Designing a minibinder against a DUF4352 domain-containing protein from Actinomadura

A tryptophan on a helical stretch was the most distinctive residue of this site, lying among other hydrophobic side chains and proline-rich loops. The target was a DUF4352 domain-containing protein from Actinomadura, possibly a single domain of it, and the binder was a 70-residue miniprotein. All structures and outcomes described here were computed, and none was measured.

Target sequence: MTPPGQTSPGSSRPTPSPSLVENNGTLESPLSDFKASVLGVSWATTLTDPQNGTTKPKGRYLLVRLALRNITKHPTHPPAHLSLHTADASEYAPEWDQTFGQTVLVGRGKVNDLNPGARTTLVLVYDIPAGTKPKAVAELKL

Starting binder sequence: DEDRIRYVFVVRYEDRRGRPREERLTYYAPVDEEGRRRFLELLLDFLPFRFGDYSGGRIERITPELVRRR

Computed backbone of the complex, before any changes:
Amino acid sequence: MTPPGQTSPGSSRPTPSPSLVENNGTLESPLSDFKASVLGVSWATTLTDPQNGTTKPKGRYLLVRLALRNITKHPTHPPAHLSLHTADASEYAPEWDQTFGQTVLVGRGKVNDLNPGARTTLVLVYDIPAGTKPKAVAELKL
Amino acid sequence: DEDRIRYVFVVRYEDRRGRPREERLTYYAPVDEEGRRRFLELLLDFLPFRFGDYSGGRIERITPELVRRR
């Protein structure tokens, strides 16, 4: 009997709720508590981790590696709901199972609270159509 | 290994628009006690990260069961 792998795509799509209003004074970005930078961007046609095994995307996997440092004076949770923006103005949420696999299960980073000044790496995984041009993750240009 | 322990978590929370949501998440852990403990620690760090904006939410673990692979 093969164990069920992942739940269906519909049940694993988080709905991030940042109100992205172009406003210079009142909107907080999901990265406002962090100094953030892009460590790298890569593509994959499959991904492998101990929980999910080898998975294939509907389009292609885009992996975005981010470095985050907590710049506040208190423990802060790393931001999870970082939307990918593409040149055709589409937005994509992370694939949560593959983000868990590539960040945590293969040991690239941690997602627990960060004490002041502490750093982590996230590997955000997106599944986007072939030929789609990634532009930014949240406000970070790629 | 072929044998796994299946854990089902039910996450109940309100989304940003105030709507109640419930998600059922299934994960397969190693059978050995050390491997299982390590996997669950990582998962329990990840679940709050995944649902990081929810408030008043709670995570329940449904009784685990051994699953044999053919």

In the starting model, the binder's first helix laid Phe39, Leu42, Leu43 and Phe46 against a patch formed by the target's Trp96, Phe100, Val104 and Leu105. Further along that helix, Phe49 and Arg50 reached the target loop running from Pro78 to His81. Each design below carried one mutation in the binder, made on the best design so far and compared with it.

1. If the binder underwent Phe46Lys, its complex with the target was predicted to form less readily. Phe46, in the first helix, had rested against the target's Trp96 and Phe100, and with lysine there the binder could not be placed reliably. A flexible, charged side chain was probably a poor substitute for a flat ring between aromatic neighbours. The starting design was retained.

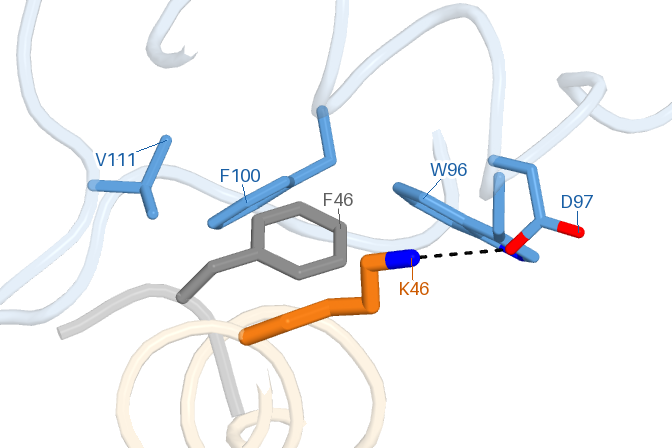
Phe46Lys with the target's Trp96, Asp97, Phe100 and Val111, showing the old side chain in gray, the new one in orange and target residues in blue. Here and below, any dashes link polar atoms that lie close in one sampled model; the discussion ignores those that don't recur across predictions.

2. Were the binder to take on Leu42Glu, the predicted result would be a large loss of binding. Leu42, one helical turn before Phe46, had lain against the target's Val104 and Leu105, and the mutant gave no dependable model of the complex. Burying a carboxylate costs it its water, and these aliphatic partners could presumably offer nothing in return. Leucine stayed.

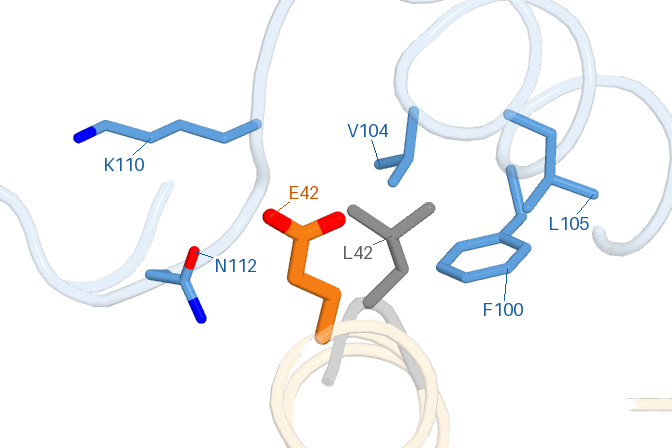
Leu42Glu with the target's Phe100, Val104, Leu105, Lys110 and Asn112.

3. Glu23His, compared with the starting design, was predicted to reduce affinity for the target. Glu23, on the binder's second strand, had only grazed the target's Ser11, yet the histidine variant had no well-defined binding position. So slight a contact did not explain the result, and the mutation was dropped.

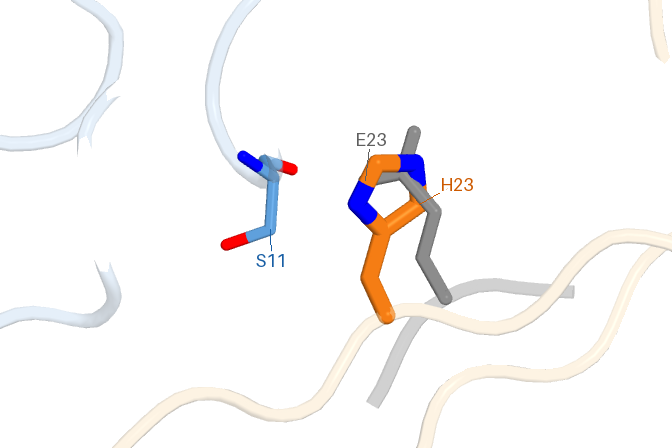
Glu23His laid onto the earlier design's pose, with the target's Ser11.

4. With Pro64Glu, the complex was expected to form more readily. Neither residue made a lasting contact with the target from this position in the third strand, although the binder shifted. Proline lacks an amide hydrogen and restricts the backbone, so replacing it may have eased the strand, but the contacts did not establish a cause. This became the best design so far.

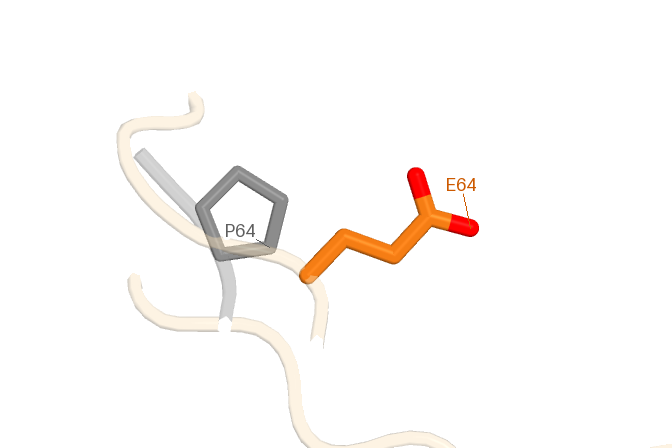
Pro64Glu, with no target residue near enough to be drawn.

5. Were the binder to take on Thr26Ile, the predicted result would be essentially no change in binding. Both side chains, on the second strand, merely brushed the target's Gln51. The binder moved, and its Arg69 gained a hydrogen bond to the backbone of Gln51, without any clear benefit. Threonine was kept.

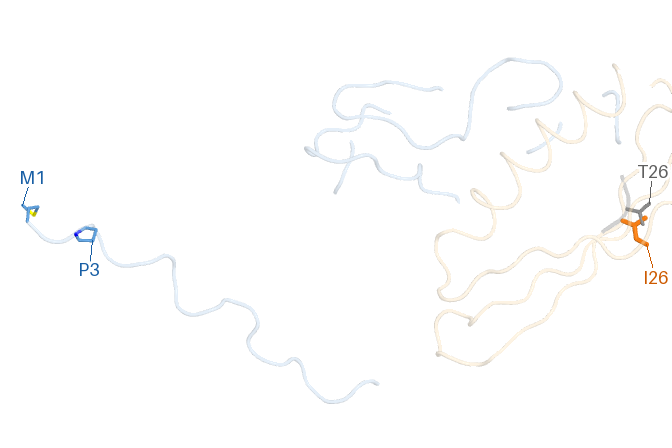
Thr26Ile with the target's Met1 and Pro3.

6. Tyr54Asp, compared with the best design so far, was predicted to reduce affinity. Tyr54, in the loop after the first helix, had leaned on the target's His81, whereas aspartate found no stable partner. As the binder shifted, Phe46 also left the target's Thr99, and the backbone of Pro48 lost its hydrogen bond to the target's His77. The short, charged side chain probably could not replace the ring's broad surface, and it was not adopted.

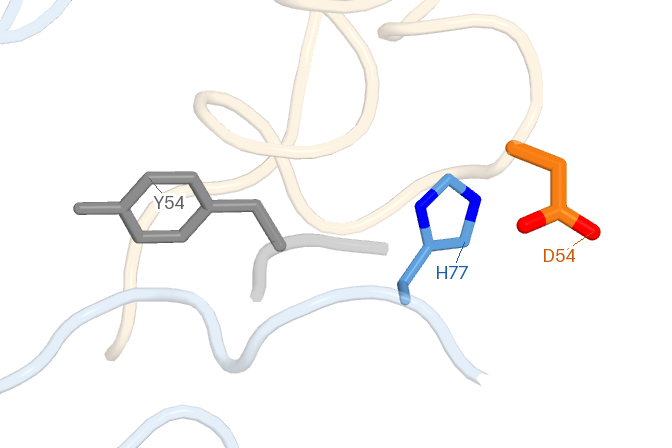
Tyr54Asp with the target's His77, the old binder laid onto the new pose.

7. If the binder underwent Thr26Val, the complex was predicted to form about as readily. The binder shifted, but valine, like threonine and isoleucine, hardly reached the target's Gln51. All three are β-branched residues suited to a strand, and their equivalence suggested that the hydroxyl contributed little. Threonine again remained.

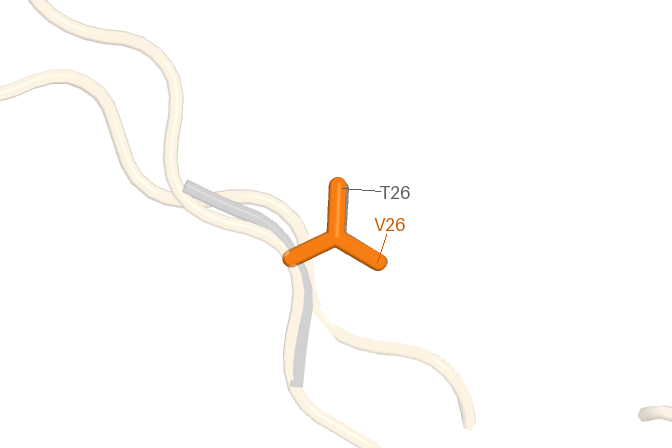
Thr26Val, the old binder laid onto the new pose, with no target residue near enough to be drawn.

8. Were the binder to take on Phe49Met, the expected result would be little or no change in binding. Phe49, in the first helix, had nestled among the target's Pro78, Pro79, Ala80, Val111 and Leu122. Methionine kept Leu122 and reached Trp96 instead of the others. In the shifted complex, the binder's Arg50 gained a salt bridge to the target's Asp97 but lost its backbone hydrogen bond to His81, while Pro48 parted from the target's His77 and Tyr54 from His81. A flexible hydrophobic residue thus seemed acceptable, with gains perhaps offsetting losses. Phenylalanine was retained.

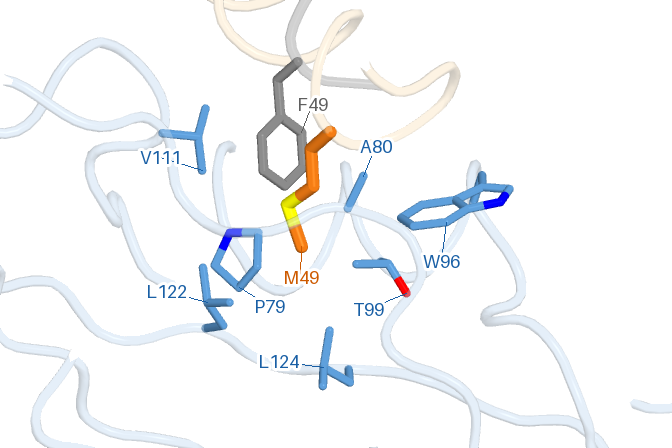
Phe49Met with target residues including Pro79, Ala80, Trp96, Val111 and Leu122, the old binder laid onto the new pose.

9. Arg4Glu was predicted to preserve affinity for the target. Arg4, on the first strand, had made a hydrogen bond to the backbone of the target's Pro50, and glutamate made no lasting contact. The binder shifted and Phe46 slipped off the target's Thr99, so neither interaction appeared essential. The mutation was not carried forward.

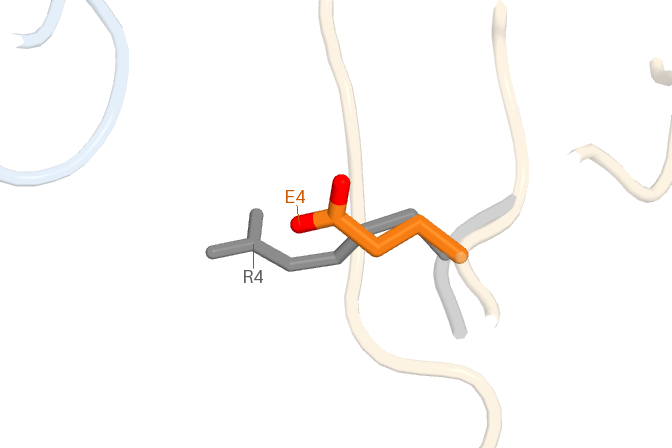
Arg4Glu, the old binder laid onto the new pose, with no target residue near enough to be drawn.

10. With Pro48Gln, the complex was predicted to form far more readily. Pro48, in the first helix, had offered a backbone hydrogen bond to the target's His77. After a shift of the binder, glutamine lay against both His77 and Val21 of the target and made a hydrogen bond to the backbone of Val21. Its long, neutral side chain apparently suited a loop with exposed backbone groups, and removing a proline may also have steadied the helix. These two effects could not be separated. Gln48 joined Glu64 in the best design so far.

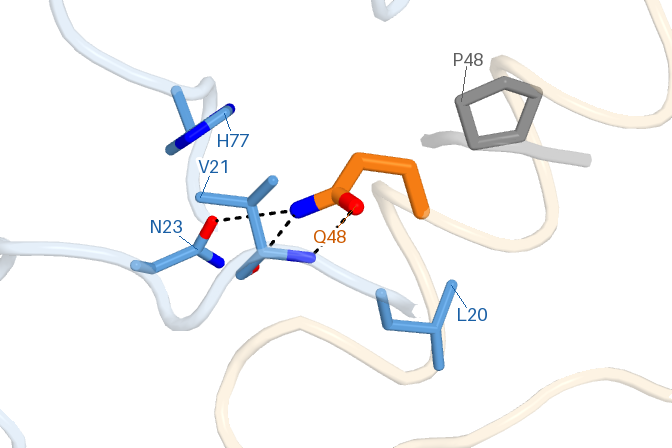
Pro48Gln with the target's Leu20, Val21, Asn23 and His77.

11. Were the binder to take on Arg69Ala, the predicted result would be an improvement in binding. Neither side chain held a contact with the target from this loop near the binder's C terminus. The binder nevertheless settled differently, bringing its Leu44 onto the target's Pro18. Any benefit was probably indirect, perhaps arising through that new hydrophobic contact. Ala69 was carried forward with Gln48 and Glu64.

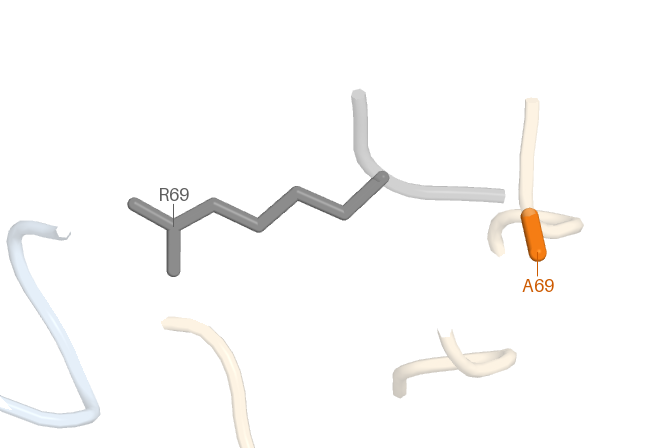
Arg69Ala, the old binder laid onto the new pose, with no target residue near enough to be drawn.

12. Arg58Leu, compared with the best design so far, was predicted to reduce affinity. Neither residue engaged the target steadily from this third-strand position. The binder shifted, however, separating its Arg16 from the target's Leu27 and its Leu44 from Pro18, and breaking the hydrogen bond from Gln48 to the target's Val21. These losses may have accounted for the decline, though why leucine caused them was unclear. Arginine stayed.

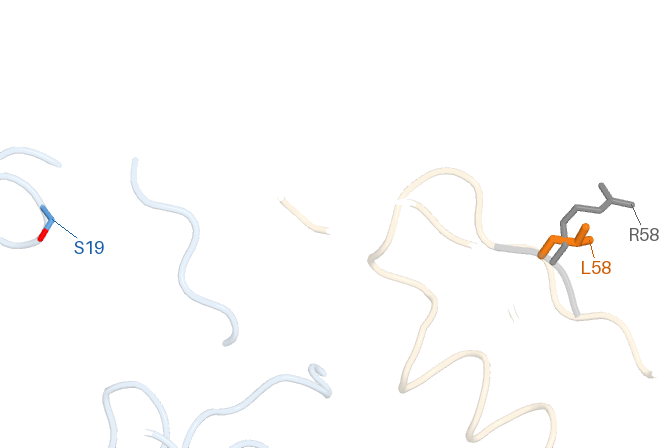
Arg58Leu with the target's Ser19.

13. If the binder underwent Glu65Arg, the complex was expected to form less readily. Glu65, also on the third strand, had skimmed the target's Gly10, while arginine made no persistent contact. The binder moved and Leu44 again left the target's Pro18. The charge reversal may have disturbed how the binder sat, but the local contacts offered no explanation. Glutamate was kept.

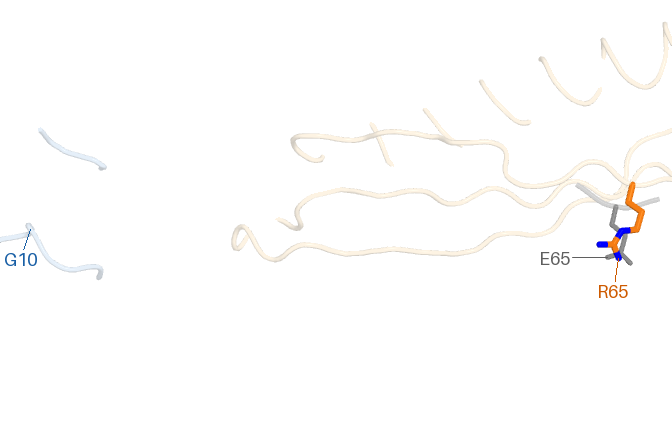
Glu65Arg with the target's Gly10.

14. Were the binder to take on Glu64Tyr, the predicted result would be a large loss of binding. By this stage Glu64 lightly touched the target's Thr7 and Ser11, and tyrosine made no stable contact. In the shifted complex, the binder's Tyr54 gained the target's His77, but Arg16 lost Leu27, Leu44 lost Pro18, and Gln48 lost its hydrogen bond to Val21. Glutamate had now outperformed both proline and tyrosine, so the absence of proline was evidently not enough. A flexible, acidic side chain may have suited this exposed position, and it was retained.

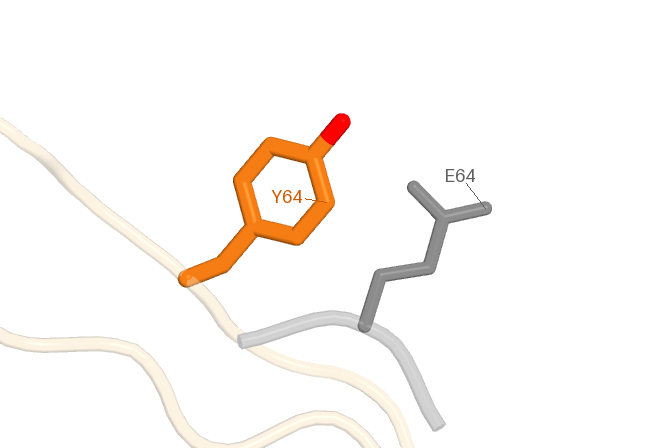
Glu64Tyr, the old binder laid onto the new pose, with no target residue near enough to be drawn.

15. Leu44Lys was predicted to reduce affinity for the target. Leu44, in the first helix, had rested on the target's Pro18. Lysine found no steady partner, and the binder adopted a different pose. The nonpolar ring of proline probably favored a hydrophobic neighbour, in keeping with the loss of this same contact in designs 12 to 14. Leucine remained.

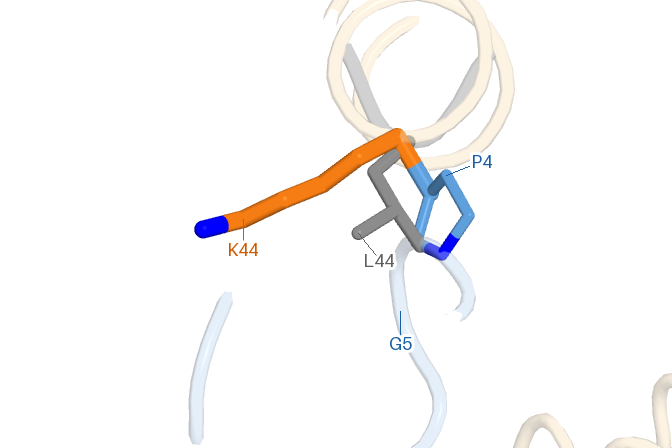
Leu44Lys with the target's Pro4 and Gly5, the old binder laid onto the new pose.

16. With Phe51Asp, the complex was predicted to form far less readily. Phe51, near the end of the first helix, had covered the target's Leu20, and the aspartate variant could not be positioned with confidence. The mutation removed a large nonpolar surface and put a charge in its place, which probably harmed the interface and possibly the binder's own fold. It was discarded.

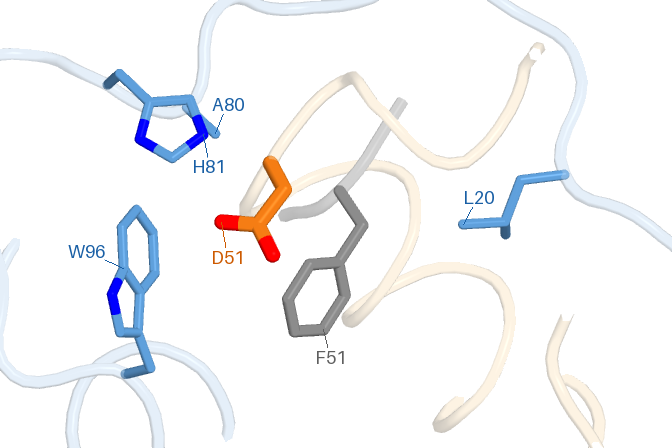
Phe51Asp laid onto the earlier design's pose, with the target's Leu20, Ala80, His81 and Trp96.

17. Were the binder to take on Gly52Met, the expected result would be a loss of binding. Gly52, at the end of the first helix, had formed a backbone-to-backbone hydrogen bond with the target's Asn23, which methionine did not keep. The binder shifted, Phe39 and Leu44 left the target's Leu105 and Pro18 respectively, and Gln48 lost its hydrogen bond to Val21. Glycine probably allowed a close approach, or a backbone conformation, that a larger residue could not. It was kept.

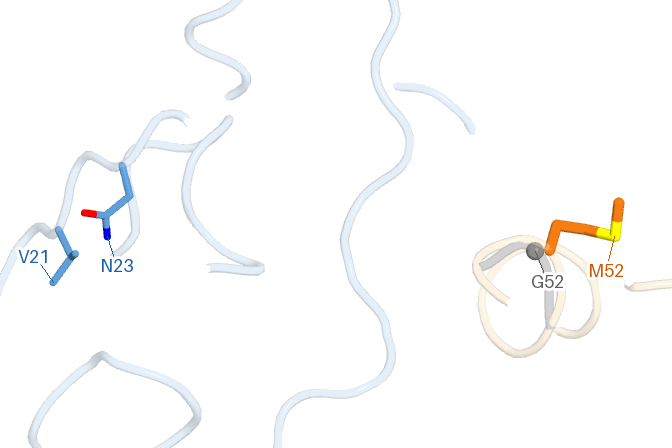
Gly52Met with the target's Val21 and Asn23.

The best design overall was design 11, which carried Pro48Gln + Pro64Glu + Arg69Ala. It was predicted to bind far better than the starting design, and its interface was modelled with confidence.

Final binder sequence: DEDRIRYVFVVRYEDRRGRPREERLTYYAPVDEEGRRRFLELLLDFLQFRFGDYSGGRIERITEELVRAR

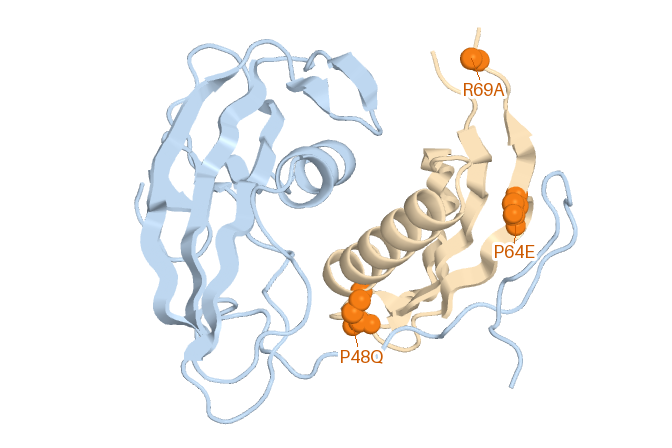
The whole final complex, with the target in pale blue, the binder in pale orange and the side chains that differ from the start as orange spheres.

The predictions favored a binder that met the target's helical patch with a hydrophobic face: an aromatic residue at 46 against Trp96 and Phe100, and an aliphatic one at 42 against Val104. The binder's Tyr27, Phe39 and Leu43 added to this surface, although they were never varied. Position 49, beside the target's Leu122, accepted either phenylalanine or methionine.

Along the target's loops, the models favored leucine at binder position 44 against Pro18, phenylalanine at 51 against Leu20, and tyrosine at 54 against His81. They also favored glutamine at 48 for its hydrogen bond to the Val21 backbone, and glycine at 52 for its close approach to Asn23. At the margins they preferred glutamate at 23, 64 and 65, arginine at 58 and alanine at 69, for reasons the contacts left largely unexplained, while positions 4 and 26 tolerated the changes tried. The substitutions to avoid, by these predictions, were charged residues at 42, 44, 46, 51 or 54, proline at 48 or 64, tyrosine at 64, and a bulky side chain at 52.